# Side-chain changes in a minibinder against phosphoglycolate phosphatase

Target, phosphoglycolate phosphatase: MKAIIFDMDGVLVDSMPDHAEAWKQALATAGITITRNDIYELEGSNNRQLIEIIFRRFGHNPTEEDVRELSGKKTEIFNRIEHVKPFDGIKELLKSLAPKYKLAVVSGSNNKTVHYIIDSFFPNIFQVIIGGDDVKQSKPSPEPYLKAVEKLGVPGKQCLVIENAPLGIRSAKNAGLRCIAIPTYLEKEKLKEADLIVESHRELERYIREEEGREDGNNG

Starting binder: SSAAQDAILAAAGYTREDALAFLRQMIANGYEDFFGEKLEAVESGDDDSLKMVELTINTMESMNFRR

Here is the predicted structure of the unmutated complex.
Amino acid sequence: MKAIIFDMDGVLVDSMPDHAEAWKQALATAGITITRNDIYELEGSNNRQLIEIIFRRFGHNPTEEDVRELSGKKTEIFNRIEHVKPFDGIKELLKSLAPKYKLAVVSGSNNKTVHYIIDSFFPNIFQVIIGGDDVKQSKPSPEPYLKAVEKLGVPGKQCLVIENAPLGIRSAKNAGLRCIAIPTYLEKEKLKEADLIVESHRELERYIREEEGREDGNNG
Amino acid sequence: SSAAQDAILAAAGYTREDALAFLRQMIANGYEDFFGEKLEAVESGDDDSLKMVELTINTMESMNFRR
């Protein structure tokens, strides 16, 4: 293993409750009522993709104006209400991994939001950052993770992806990458496509440490 | 002539036909935005496109294509 690729929302930062609330308020202005779980299940999608899926569940297709207006409203509301913070222990884990592994971020969020969060909480940690604006096709397309692997310059077989959402897990698996899931918002039954499910960030750290020990001992 | 491309493909255990089949399958799956340039590179046989062929091989290996 030479690289670890992290999703941002729901893996590095506890942000999805704020995203879900912002979407709930924005969609309500269009007469659409959704739950937090509706948003958690769509984590990894971009704004257009999420709006299209939600509208189609109500028997509609959004116009280009619907996409623009609801995306703008969601962003404005999110910026006003968010209190995003890292999960406990993640900063220390990343600092301990950075000397040994190439580290990357892959997120469906727009580049301004991704870079703001990464620069604020994790400066000088990630070699590669792929935001929603860097790709034509969002998760579950393999494009976001394949682009990260290309920019890292390592074999895909030597990459590990850390995800928390079905669309992101499918994106990583569509890219042929090993994927560990953390059930930060959704129950484990929704995350079965992953190669392994760890229960917490502490369990993730323990898994990585154990893999380091096996790799060092197996090279005899 | 595709000789340089064929050489790096063969070193990885693939034929040119393997790479074309893989890329056409990816495009048929709807991933043309990412794979379209790679398909053009392999179809051209051009030495200026060797990096795109290397990237294609990396993806084929990750997915265990024809392994």

All structures and outcomes below were predicted by computer, and none was measured.

## 1. D33N

D33N likely left complex formation about where it was. Asp33, in the binder's third helix, lay against target Lys136. Its neutral counterpart, asparagine, kept that contact and also reached Gln137, which suggests that the negative charge mattered little. The starting binder remained the template, the best design so far and the basis for the next variant.

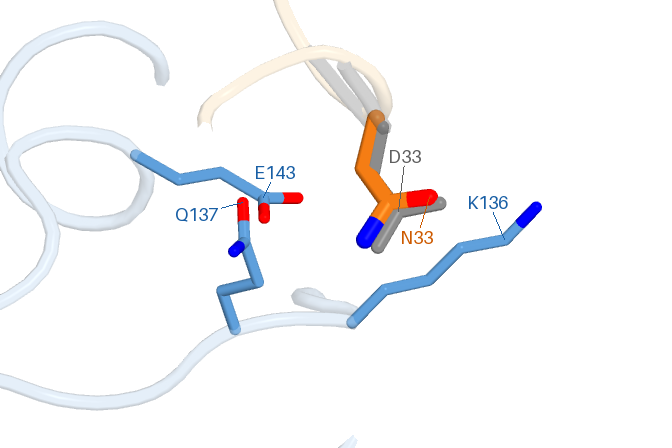
D33N beside Lys136, Gln137 and Glu143, with the old side chain gray, the new one orange and target residues blue. These views use one predicted model apiece and draw its polar contacts as dashes; the description keeps to bonds found in a majority of the models.

## 2. E32H and M63L

Against the template, E32H and M63L together were predicted to give a better binder. Neither glutamate nor histidine at position 32 made lasting contact with the target. In the binder's fourth helix, Met63 had touched target Ala175, while Leu63 covered Gly176 as well. A branched hydrophobic side chain may fit well over these small residues, although the two changes were never separated. Both entered the template.

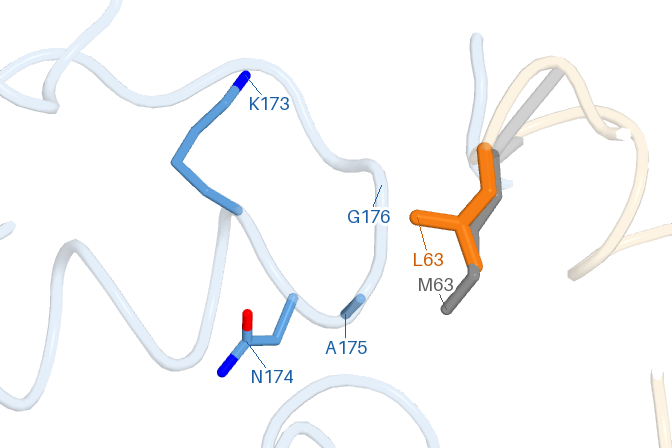
M63L with target Lys173, Asn174, Ala175 and Gly176.

## 3. F34Y and L55R

With F34Y and L55R in place, the binder was predicted to fall far short of the template, and it could not be placed reliably on the target. Phe34, in the third helix, had rested on Glu143, Leu146, Lys147 and Glu150 of a target helix, and Leu55, in the fourth, had also met Glu150. Either the added hydroxyl or the long, charged arginine may have disturbed this packing. Neither was kept.

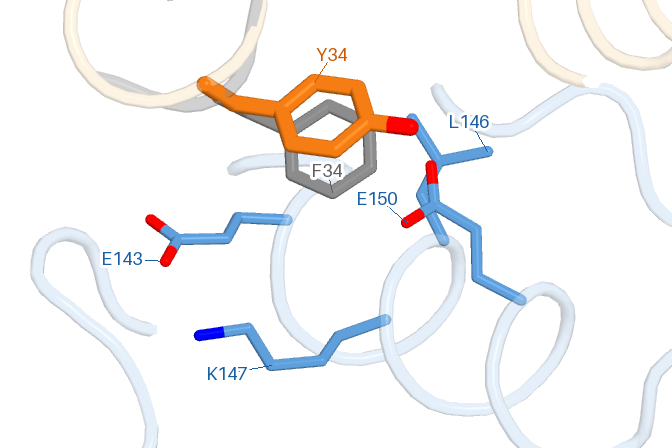
F34Y, overlaid on the template's pose, with target Glu143, Leu146, Lys147 and Glu150.

## 4. F34G and N58Q

F34G and N58Q made for a much worse predicted binder, with no dependable binding arrangement, and were dropped. Glycine removed the ring at position 34 and tends to destabilize helices. Asn58, in the fourth helix, had hydrogen-bonded to the backbone of target Val154 and Gly156 while touching Pro155. Glutamine carries the same amide one carbon farther out, perhaps too far for that loop. Either change could explain the loss.

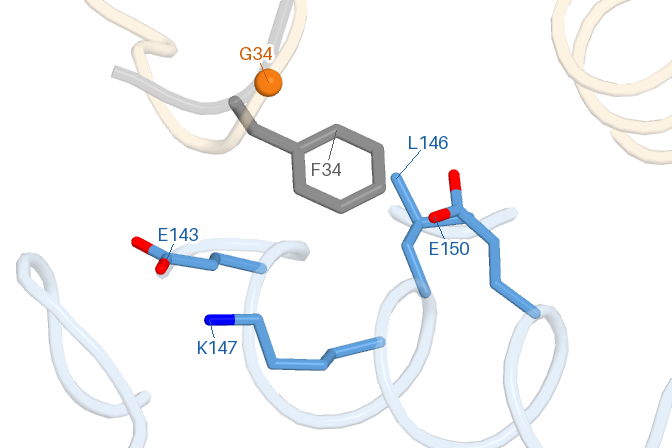
F34G, superimposed on the template's pose, with target Glu143, Leu146, Lys147 and Glu150.

## 5. Y31P

Y31P was expected to make the binder far less potent at binding the target. Tyr31, in a binder loop, had lain against target Ser141 and Pro142, whereas proline held no stable contact. The backbone hydrogen bond from binder Gly30 to target Gln137 also disappeared, and a new salt bridge between binder Asp33 and target Lys136 did not compensate. Proline probably both removed a useful aromatic surface and distorted the loop. Tyrosine stayed.

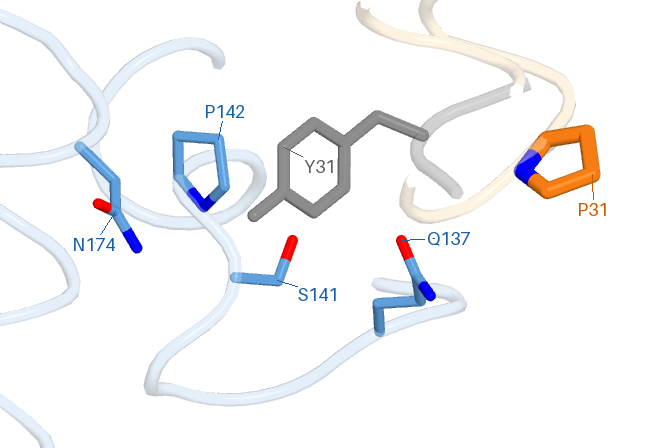
Y31P near target Gln137, Ser141, Pro142 and Asn174.

## 6. Y31W

Y31W likely favored complex formation. Tryptophan preserved tyrosine's contacts with target Ser141 and Pro142 and extended to Asn174. Aromatic faces pack well against proline rings, and the larger indole seems to have spanned the gap to a neighboring target helix. Trp31 joined the template.

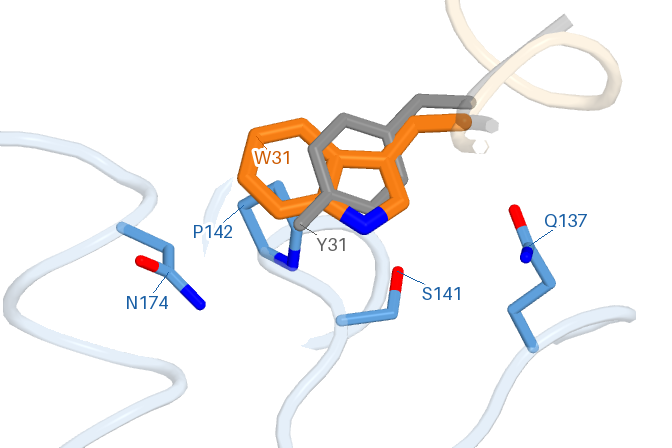
Y31W near target Gln137, Ser141, Pro142 and Asn174.

## 7. S62H

Against the template, S62H was predicted to leave a far poorer binder. Ser62, in the fourth helix, had sat against target Gly176, but the histidine variant found no convincing position on the target. Glycine lets a partner come very close to the backbone, so there was probably no room for an imidazole ring. Serine was retained.

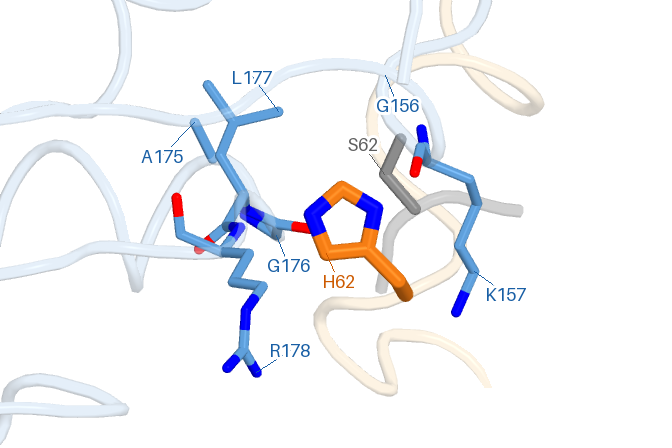
S62H, laid onto the template's pose, with target Gly156, Lys157, Ala175, Gly176, Leu177 and Arg178.

## 8. N58G

With N58G in place, the binder substantially underperformed the template in the prediction. Glycine lost the hydrogen bonds to target Val154 and Gly156 and the contact with Pro155, and the binder shifted on the target. The asparagine amide apparently anchored the fourth helix to this loop, though glycine may also have loosened the helix itself. Asn58 stayed.

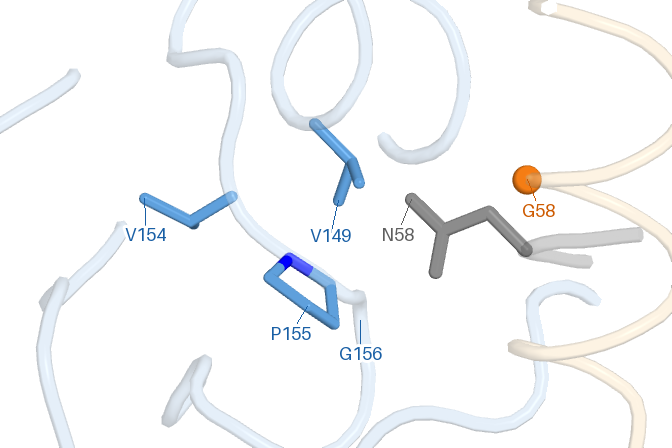
N58G with target Val149, Val154, Pro155 and Gly156.

## 9. N58V and L63T

N58V and L63T made for a far worse modelled binder, whose placement was uncertain. Valine's side chain cannot hydrogen-bond to the target backbone as Asn58 did. Threonine is shorter and more polar than the leucine that had covered target Ala175 and Gly176. Both are also branched at the beta carbon, which suits helices poorly. Their effects could not be told apart, and both were discarded.

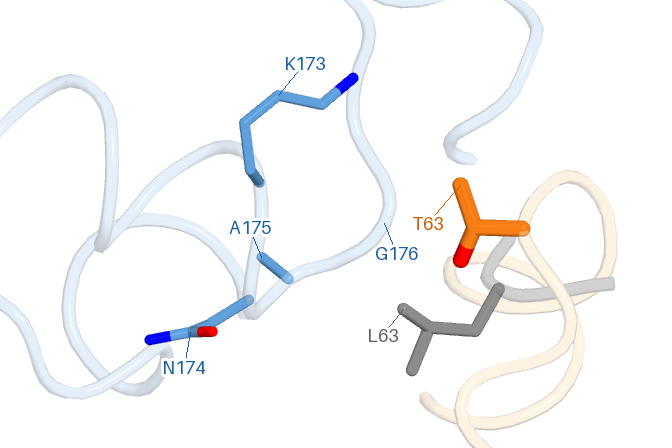
L63T with target Lys173, Asn174, Ala175 and Gly176.

## 10. G30T and N64A

G30T and N64A were expected to reduce binding sharply, and no trustworthy complex emerged. Both positions lay in binder loops. Gly30 had bonded through its backbone to target Gln137, perhaps in a conformation difficult for threonine. Asn64 had hydrogen-bonded to target Lys157, which alanine's methyl group cannot do. Either could have been responsible, and the template stood.

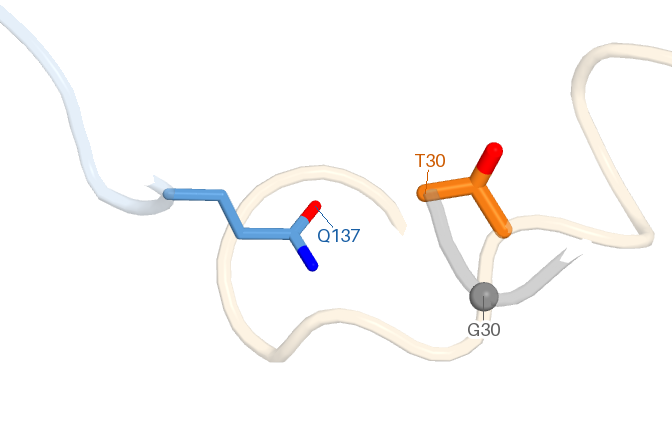
G30T, overlaid on the template's pose, with target Gln137.

## 11. F34I and E61D

F34I and E61D likely disfavored complex formation strongly, leaving the binder without a well-defined position. Isoleucine is hydrophobic but lacks the flat ring that had spread across the target helix around Leu146. Glu61, in the fourth helix, had only grazed target Lys157, and aspartate kept its charge. That made F34I the likelier cause, though this variant could not establish it. Neither change was adopted.

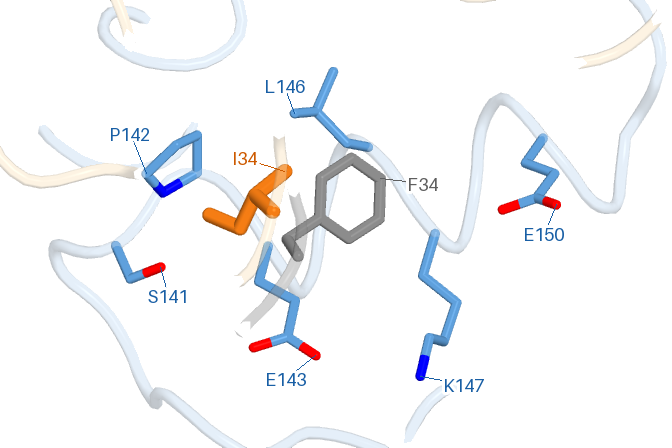
F34I with target Ser141, Pro142, Glu143, Leu146, Lys147 and Glu150.

## 12. F34I and L55Q

Against the template, F34I with L55Q was predicted to give a much poorer binder, again with no reliable placement. Glutamine put a polar group where Leu55 had leaned on target Glu150. Similar losses with different partner changes strengthened the suspicion against Ile34, but left the effect of L55Q unknown. The template was unchanged.

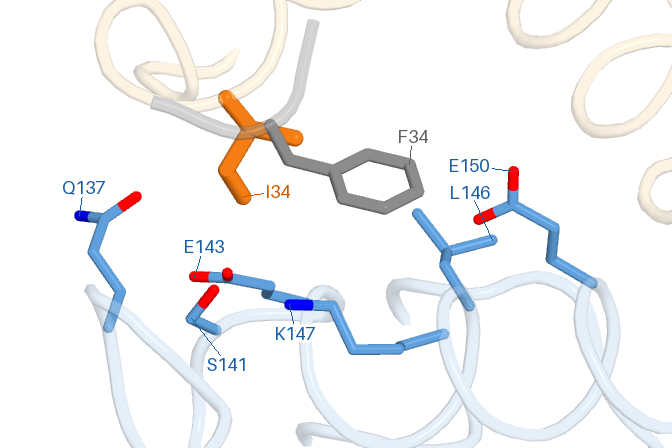
F34I with target Gln137, Ser141, Glu143, Leu146, Lys147 and Glu150.

## 13. W31Y and N58D

With W31Y and N58D in place, the binder was predicted to underperform the template, though not drastically. Returning to tyrosine gave up the contact with target Asn174. Asp58 still touched Pro155 and bonded to the Gly156 backbone, but lost the bond to Val154, plausibly because a carboxylate cannot donate a hydrogen bond. Undoing Y31W might alone account for the decline, so the cost of aspartate was unclear. Both changes were set aside.

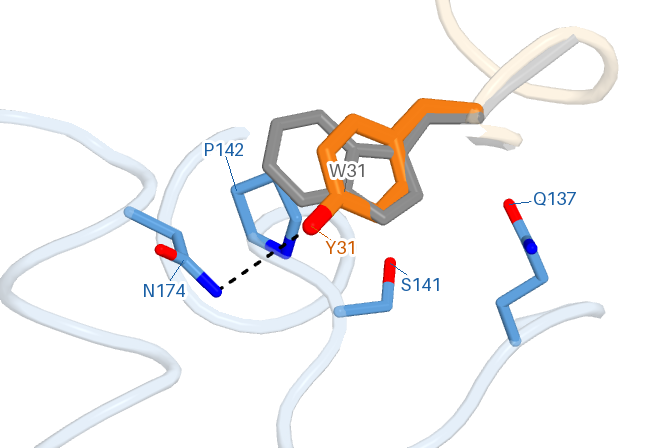
W31Y near target Gln137, Ser141, Pro142 and Asn174.

## 14. F34N

F34N made for a far worse predicted binder, with no credible docked structure. Made alone, it showed that position 34 mattered in its own right. A small polar amide presumably could not replace a ring lying on target Leu146 and the carbon stems of Glu143, Lys147 and Glu150. Along with the tyrosine, glycine and isoleucine variants, this suggested a need for both shape and nonpolar character. Phe34 stayed.

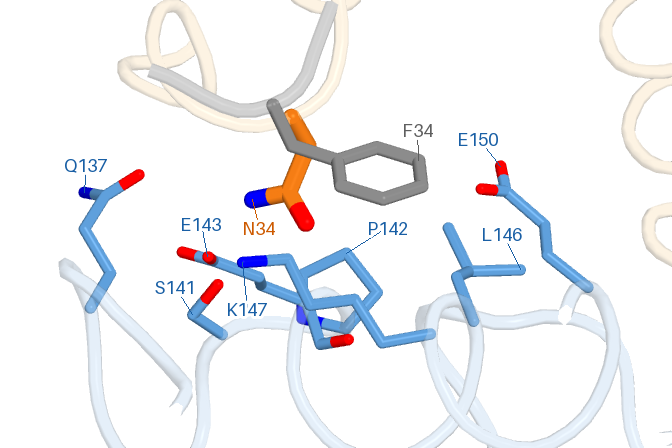
F34N, superimposed on the template's pose, with target Gln137, Ser141, Pro142, Glu143, Leu146, Lys147 and Glu150.

## 15. D33I and K38N

D33I and K38N were expected to weaken binding greatly, and the modelled placement became unreliable. Isoleucine put a hydrophobic group beside target Lys136, where both aspartate and asparagine had been tolerated. Lys38, also in the third helix, had formed a salt bridge with target Glu150, which a short, neutral asparagine cannot reproduce. The loss could not be assigned to either, and neither was kept.

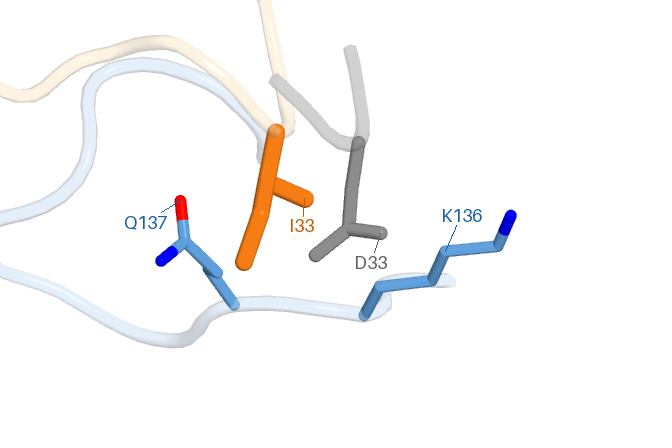
D33I with target Lys136 and Gln137.

## 16. W31A and K38E

W31A and K38E likely disfavored complex formation heavily, and no clear binding mode remained. Alanine removed the ring that had reached target Ser141, Pro142 and Asn174. Glutamate turned the attraction between position 38 and target Glu150 into a probable repulsion. Each was a plausible cause, and the template kept Trp31 and Lys38.

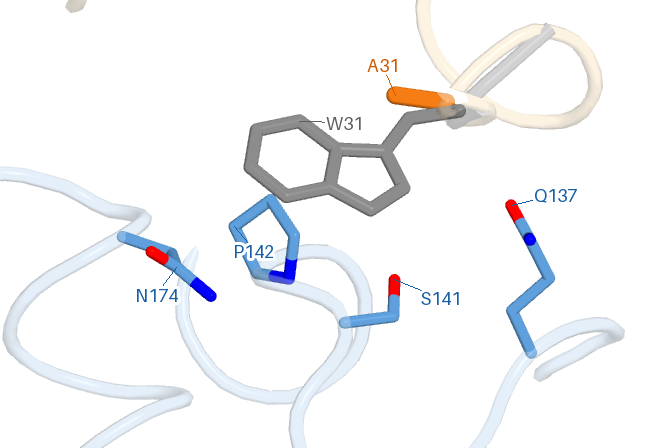
W31A, laid onto the template's pose, with target Gln137, Ser141, Pro142 and Asn174.

## 17. L63A

Against the template, L63A was predicted to leave a far poorer binder that could not be positioned with confidence. Alanine suits helices, so the likely problem was lost packing against target Ala175 and Gly176. Methionine and leucine had both supported a complex, whereas alanine and, in a paired change, threonine had not, pointing to a need for hydrophobic reach. Leu63 stayed.

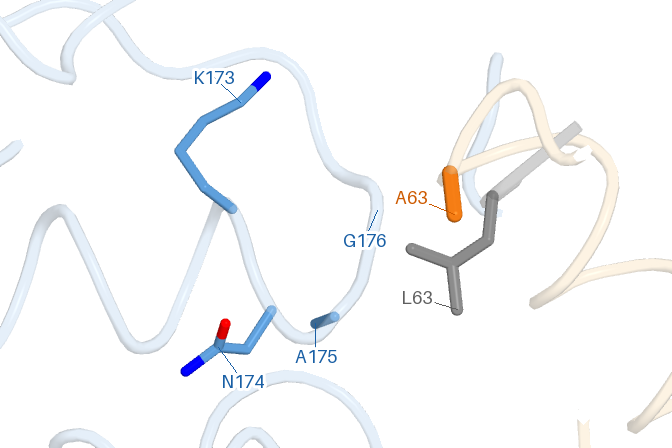
L63A with target Lys173, Asn174, Ala175 and Gly176.

## What the target wants from a binder

The best design was variant 6, which carried Y31W, E32H and M63L and was predicted to bind far better than the starting binder, with a confidently modelled interface.

Final binder: SSAAQDAILAAAGYTREDALAFLRQMIANGWHDFFGEKLEAVESGDDDSLKMVELTINTMESLNFRR

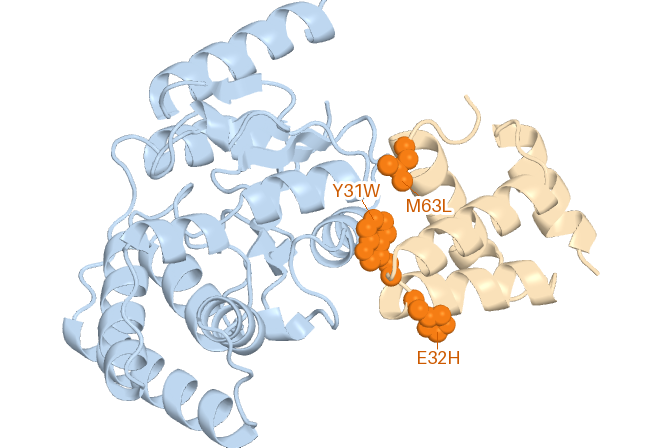
The whole final complex, with the target pale blue, the binder pale orange and the side chains that differ from the start as orange spheres.

The predictions favored substantial nonpolar side chains at three binder positions: tryptophan at 31 over target Ser141, Pro142 and Asn174, phenylalanine at 34 on the helix around Leu146, and leucine at 63 on Ala175 and Gly176. They also favored asparagine at 58 to bond with the target's loop backbone, and a small residue at 62 opposite Gly176. Position 33 accepted either aspartate or asparagine.

The evidence was weaker for binder Gly30, Lys38, Leu55 and Asn64, which were changed only in pairs, although their contacts argued for keeping them, including the positive charge facing target Glu150. Binder Phe35 and Thr59 both touched target Leu146 but were never varied.

The clearest things to avoid, by these predictions, were proline at 31, a small polar residue at 34, glycine at 58, a bulky ring at 62 and a shortened side chain at 63.